Nanobody mutations against archaeal translation initiation factor 1A 1

The target was translation initiation factor 1A 1, from Archaea: MTLADLKKPTSRATPSTEETFTRVRTPRRENNEILATVESLLGANRLRLRCMDGVVRMGRIPGSMKKKTWIREGDVVIVVPWEFQNEKADVIWKYTRPQVDWLERKGYLKG

The starting nanobody, numbered sequentially like the target, was: QVQLQESGGGLVQAGGSLRLSCAVSGITFSRAYMYWYRQAPGKQRELVAIIGSNGQIIYADSAKGRFTISRDNTKNTVYLQMDNLKPEDTAVYYCNAWLFIRSYWGQGTQVTVSS

Predicted structure:
Amino acid sequence: MTLADLKKPTSRATPSTEETFTRVRTPRRENNEILATVESLLGANRLRLRCMDGVVRMGRIPGSMKKKTWIREGDVVIVVPWEFQNEKADVIWKYTRPQVDWLERKGYLKG
Amino acid sequence: QVQLQESGGGLVQAGGSLRLSCAVSGITFSRAYMYWYRQAPGKQRELVAIIGSNGQIIYADSAKGRFTISRDNTKNTVYLQMDNLKPEDTAVYYCNAWLFIRSYWGQGTQVTVSS
């Protein structure tokens, strides 16, 4: 999948299509990535996550993300479950609200 | 239209049991996360139990060992079995559903435990 696939028609004069198309990251199944919502903050960089596969997990914000990203309740994230502790996962990406709206329109949020 | 309707509340003596039900319509119930919350007068609403769409269960400390959450996807219904009830369990109990980013609430059912 390339950036060209996401550069569909430019927003022309139509107001409802004005938005510039940007590539929105989607979870990669080959990397065991799952969409989740942040249910609550548990302190110490831990989160309770509602994952799209139906599992509630304890999420961890890796140190590499701590300085760059503020994660709040209600945020949509990409997580990777731990290989031998499936009830735990690492957060690897956080979406902005416009990106969440895009995911919803494209059907990625159908639970 | 999404509807969550709780039932099964009422007056019960301490030590007794109640089974709450929450019938859900208007969403894909099998994919929803289901929650029970309760709110006693003058207190903040608190989580009681969670059952995930795959059947994973989590209890609040106050509910462990006495309450059992379950779901029946063929009836679009979540249950809360409450055993060994105590006066401090007196509260309005609320059913809550999450379909990924969307949240829906029932109107609540009163549970009153007399000493």

Every structure and every effect on binding described here was computed, not measured.

1. The first trial put phenylalanine in place of the binder's Gln56 and tyrosine in place of its Ile101. All told, the variant was predicted to bind far more weakly than the start, which remained the working design. Gln56, in CDR2, had rested against target Val56 and hydrogen-bonded to its backbone, while Ile101, in CDR3, had met target Leu109. The phenylalanine ring could not supply that bond, but the variant had no reliable pose, and neither mutation could be blamed alone.

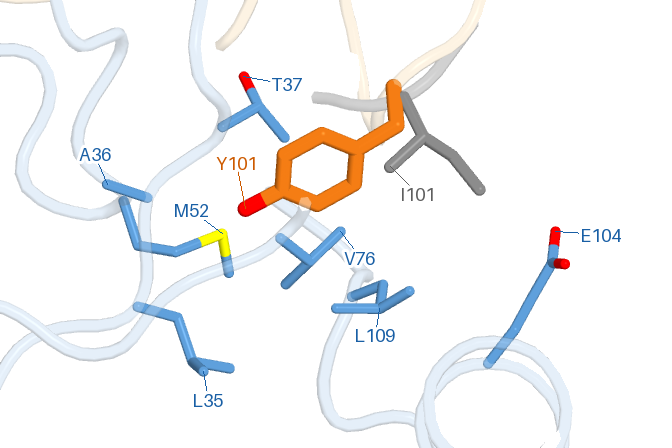
Tyrosine (orange) in place of Ile101 (gray), with the variant laid onto the earlier pose and target residues including Met52, Glu104 and Leu109 in blue. These views use one predicted model apiece and draw its polar contacts as dashes; the text goes by what most predictions agree on, which may be fewer bonds.

2. Next came phenylalanine in place of Arg102, in CDR3. Of the two, the working design and this variant, the better predicted binder was by far the working design. Arg102 had formed a salt bridge with Glu104 on a target helix. The variant could not be placed with confidence, which suggested that this charge pair mattered.

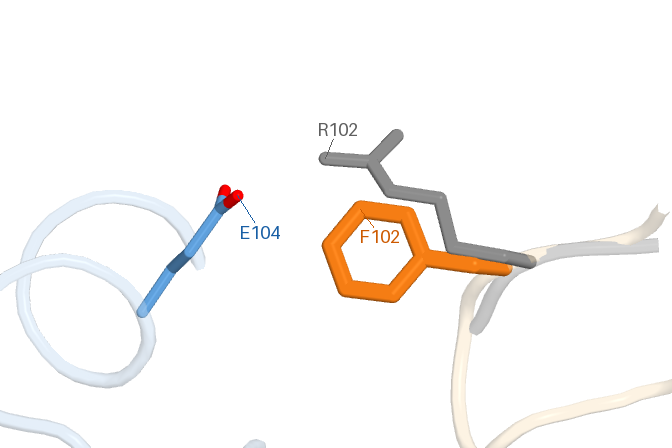
Phenylalanine in place of Arg102, with target Glu104.

3. With leucine in place of Ile58 and serine in place of Phe100, predicted affinity sank far below that of the working design. Ile58, in CDR2, had touched target Val56. Phe100, in CDR3, had nestled among target Leu35, Ala36, Thr37, Met52, Val76 and Leu109. No dependable pose emerged. A small, polar serine plausibly left that largely hydrophobic patch unfilled, although leucine may have contributed.

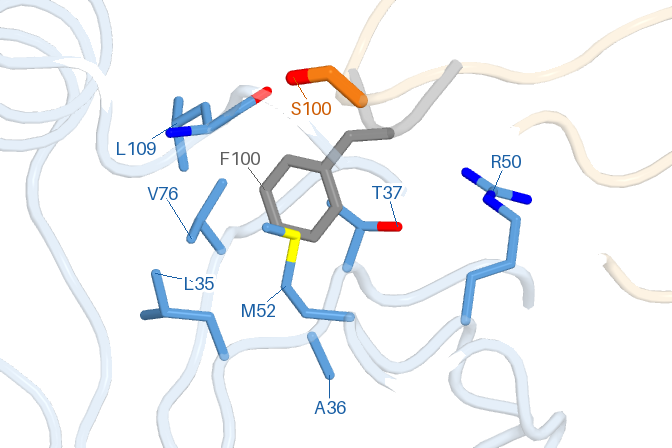
Serine in place of Phe100, overlaid on the earlier pose, with target Leu35, Met52, Val76 and Leu109.

4. The model said that phenylalanine in place of Gln56, with isoleucine in place of Phe100, greatly weakened the interface. The binding geometry became uncertain. Isoleucine was hydrophobic, but perhaps too small or differently shaped to cover the patch around target Met52. Losing the glutamine's bond to target Val56 was another possible cause.

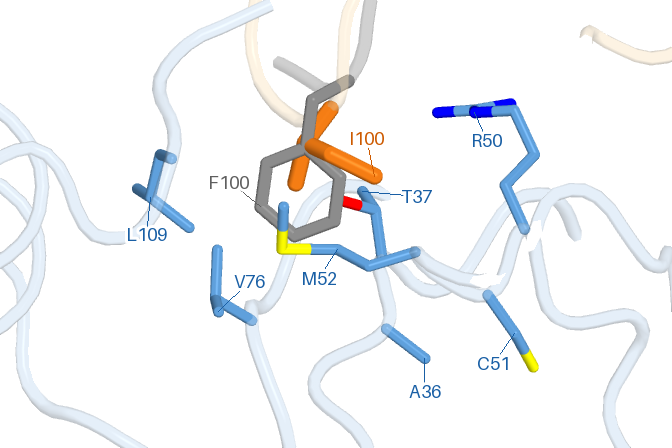
Isoleucine in place of Phe100, with target Met52, Val76 and Leu109.

5. The binder was altered with arginine in place of Gly52 and leucine in place of Phe100. Its predicted grip was thereby greatly loosened, leaving no trustworthy pose. Gly52, in CDR2, had only grazed target Gly54. Arginine may have crowded that spot, or leucine may have been a poor substitute for the aromatic ring; the trial could not separate the two.

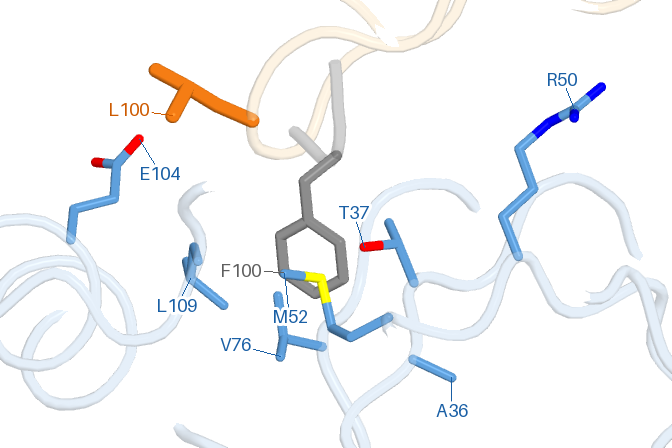
Leucine in place of Phe100, with target Thr37, Met52, Val76 and Leu109.

6. Per the model, isoleucine in place of Ser53, in CDR2, lowered affinity. Serine had brushed target Gly54, and isoleucine pressed against it more fully. The binder's Asn54 gained a hydrogen bond to the backbone of target Asp53, while its Tyr33 lost touch with target Val55. These mixed changes did not clearly explain the decline.

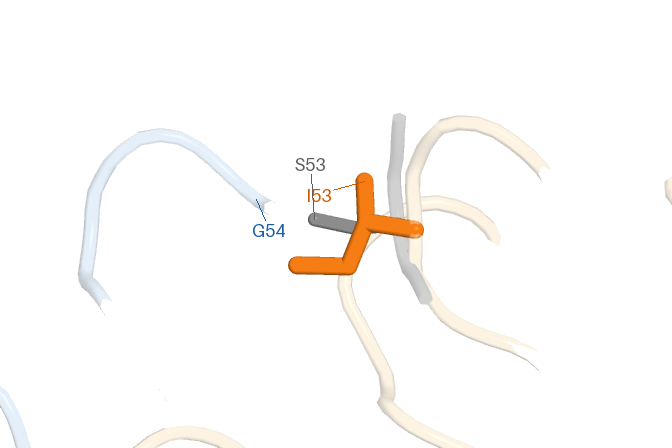
Isoleucine in place of Ser53, with target Gly54.

7. All told, the variant with glutamate in place of Trp98 was predicted to bind far more weakly. This CDR3 tryptophan had lain against target Arg50. Glutamate might in principle have paired with that arginine, yet no credible complex resulted. The position seemed to need a broad ring more than an opposite charge.

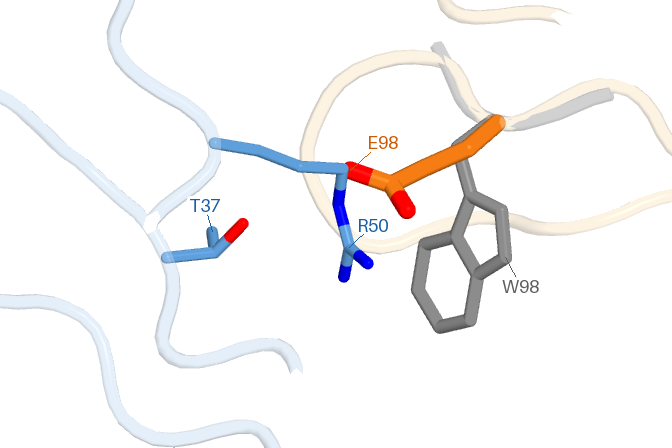
Glutamate in place of Trp98, overlaid on the earlier pose, with target Thr37 and Arg50.

8. This trial put aspartate in place of Tyr35, in CDR1. Neither the variant nor the working design was clearly the better predicted binder, so tyrosine stayed. It had hydrogen-bonded to target Glu39 and Arg50, whereas aspartate formed a salt bridge with Arg50. The binder's Tyr37 picked up a bond to Glu39, and contact with target Thr37 passed from Phe100 to Trp98. Gains and losses apparently balanced.

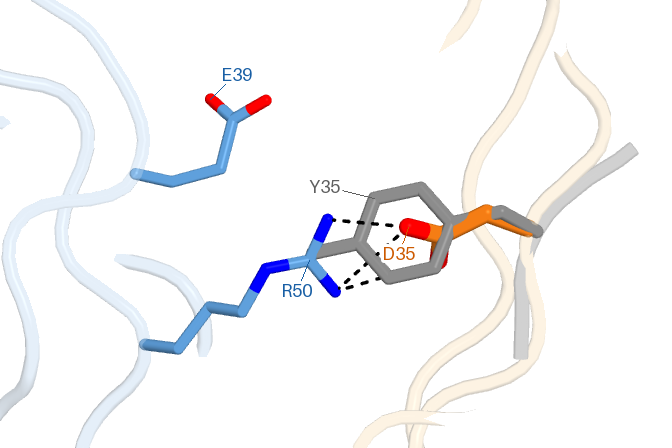
Aspartate in place of Tyr35, with target Glu39 and Arg50.

9. With threonine in place of Arg31 and alanine in place of Gly52, predicted affinity rose above that of the working design, and both mutations were carried forward. Thr31, in CDR1, still touched target Gly111 but lacked arginine's hydrogen bond to its backbone. Ala52 lightly brushed target Val56 as well as Gly54. Its methyl group may have filled a little space or steadied the loop, but neither mutation could be credited alone.

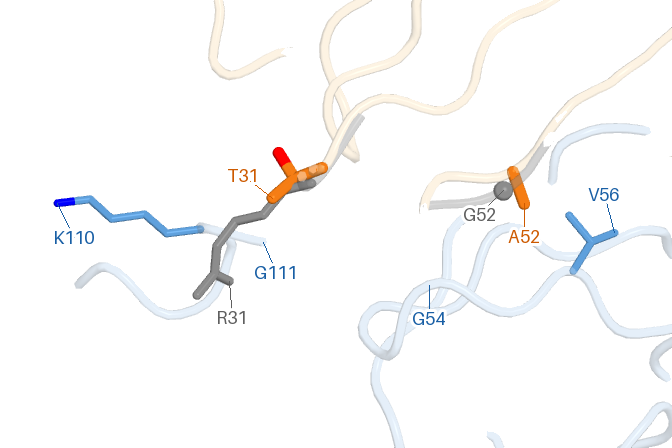
Threonine in place of Arg31 and alanine in place of Gly52, with target Gly54, Val56, Lys110 and Gly111.

10. The model said that phenylalanine in place of Trp98 greatly weakened the interface. As with glutamate, no reliable pose was found. An aromatic ring alone appeared insufficient, perhaps because tryptophan's larger face better suited the flat, charged end of target Arg50.

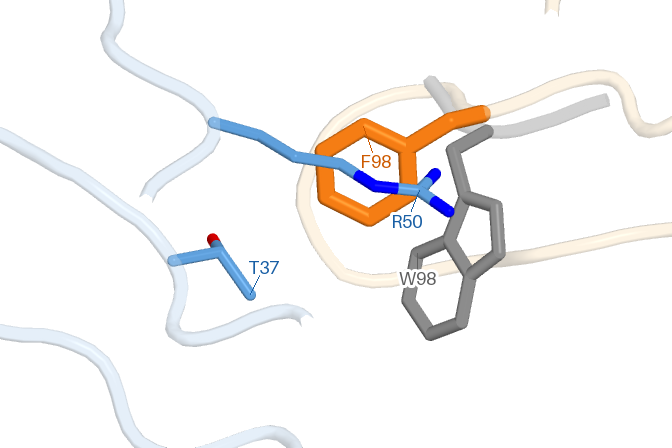
Phenylalanine in place of Trp98, with target Thr37 and Arg50.

11. The binder was given glycine in place of Tyr33 and phenylalanine in place of Asn54. Its predicted grip was thereby loosened. Tyr33, in CDR1, had lain against target Arg50, Gly54 and Val56 and bonded to the backbone of Cys51 and Val55; glycine made no lasting contact. Phe54 touched target Asp53 and Gly54 but lacked Asn54's backbone bond to Gly54. Elsewhere, the binder's Tyr37 and Trp98 reached target Glu39, and Phe100 reached target Cys51, apparently without making up the losses.

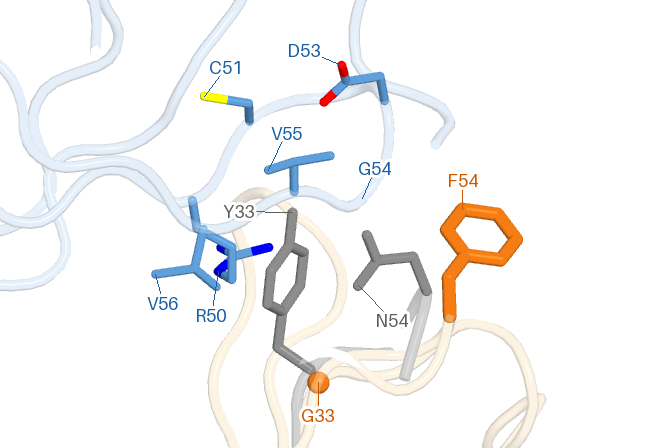
Glycine in place of Tyr33 and phenylalanine in place of Asn54, with target Arg50, Cys51 and Asp53 through Val56.

12. Per the model, histidine in place of Ile58 lowered affinity. Both side chains touched target Val56, so the contacts alone did not explain the result. A polar ring was plausibly a poorer partner for valine than an aliphatic side chain.

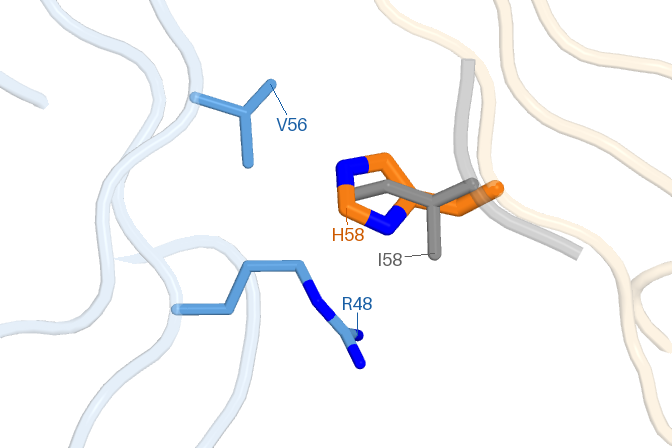
Histidine in place of Ile58, with target Arg48 and Val56.

13. With isoleucine in place of Tyr33 and threonine in place of Gln56, the variant was, all told, predicted to bind more weakly. The pose shifted, and both positions lost their hydrogen bonds to the target's backbone. Ile33 met target Gly54 and Gly111, while Thr56 found no steady partner. The binder's Ile50, Ser53 and Ile58 gained contacts, but Asn54 left target Gly54 and Tyr35 left target Glu39. Either shorter side chain could have prompted the rearrangement.

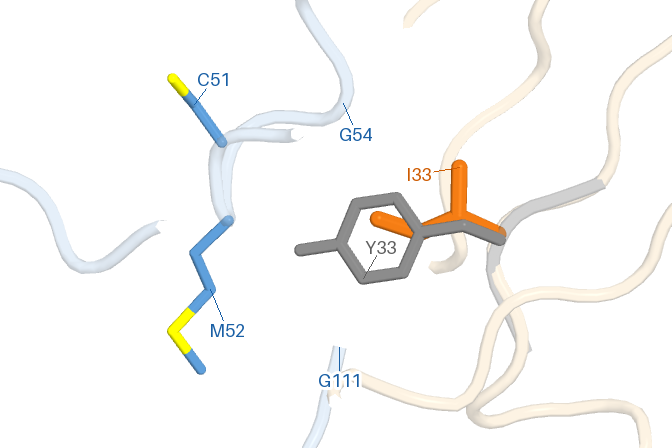
Isoleucine in place of Tyr33, with the old binder laid onto the new pose and target Cys51, Met52, Gly54 and Gly111 drawn.

14. Then came arginine in place of Tyr35. Of the two designs, the working design was by far the better predicted binder. Tyrosine had touched target Glu39 and hydrogen-bonded to Arg50, and the variant had no convincing pose. Since aspartate had been tolerated here, repulsion from Arg50 or excess length was a reasonable inference.

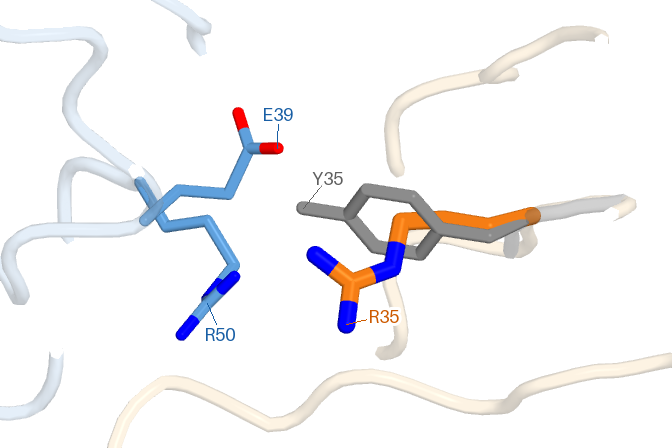
Arginine in place of Tyr35, overlaid on the earlier pose, with target Glu39 and Arg50.

15. With isoleucine in place of Asn54, in CDR2, predicted affinity rose above that of the working design, and the mutation was kept. Isoleucine preserved the contacts with target Gly54 and Val55, although the backbone hydrogen bond to Gly54 disappeared. An aliphatic side chain may have suited Val55 better. Phenylalanine here had been tried only alongside the loss of Tyr33, so it offered no clean comparison.

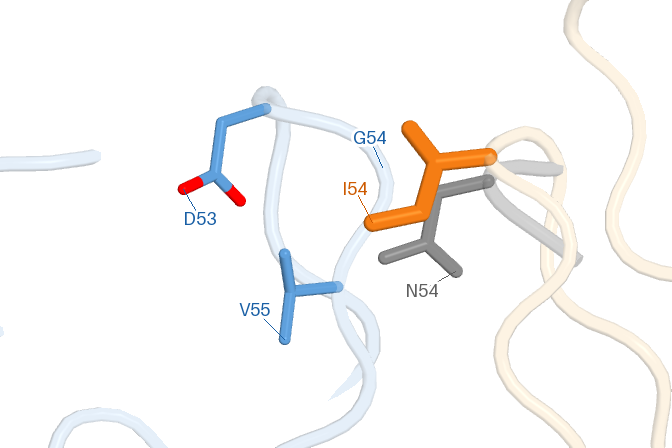
Isoleucine in place of Asn54, with target Asp53, Gly54 and Val55.

16. The model said that phenylalanine in place of Tyr33 strengthened the interface, and this mutation also joined the working design. Removing the hydroxyl gave up hydrogen bonds to the backbone of target Cys51, Gly54 and Val55, while the ring lay against Arg50, Gly54, Val55 and Val56. The ring seemed to be the useful part; perhaps the bonds had not repaid the cost of burying a polar group.

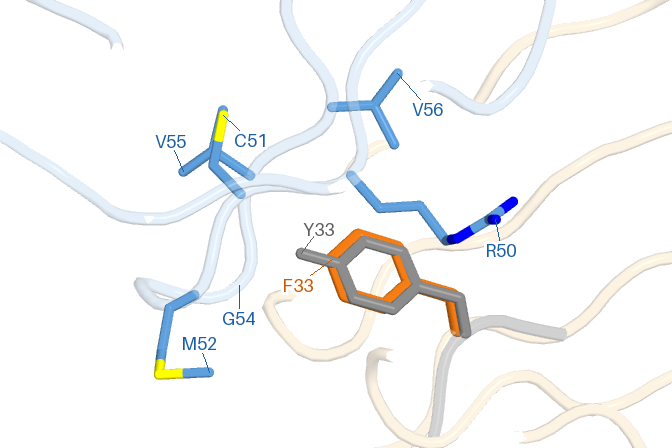
Phenylalanine in place of Tyr33, with target Arg50, Cys51 and Gly54 through Val56.

The best design carried Thr31, Phe33, Ala52 and Ile54, had a confidently modelled interface, and was predicted to bind far better than the start: QVQLQESGGGLVQAGGSLRLSCAVSGITFSTAFMYWYRQAPGKQRELVAIIASIGQIIYADSAKGRFTISRDNTKNTVYLQMDNLKPEDTAVYYCNAWLFIRSYWGQGTQVTVSS

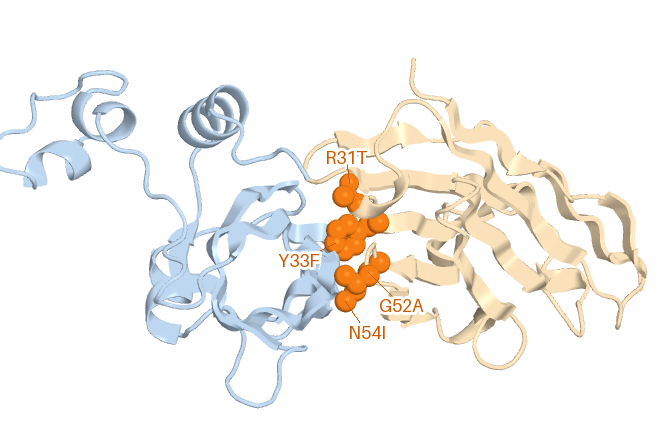
The final complex, with the target in pale blue, the binder in pale orange and side chains differing from the start as orange spheres.

For this target, the predictions favored a CDR3 with tryptophan at 98 against target Arg50 and arginine at 102 opposite target Glu104. They also favored keeping Phe100 in the hydrophobic patch around target Met52, Ile101 beside target Leu109 and Gln56 bonded to the backbone of target Val56, although those positions were changed only in pairs. Along target Gly54 to Val56, they preferred nonpolar binder side chains: phenylalanine at 33 and isoleucine at 54 and 58. Threonine at 31 and alanine at 52 were favored together, and position 35 accepted tyrosine or aspartate as a partner for target Arg50.

The predictions argued against arginine at binder position 35, isoleucine at 53, histidine at 58, a smaller side chain at 98 and phenylalanine at 102. They did not reward hydrogen bonds for their own sake, since every mutation step that was kept gave up some hydrogen bonding to the target's backbone while preserving close contact.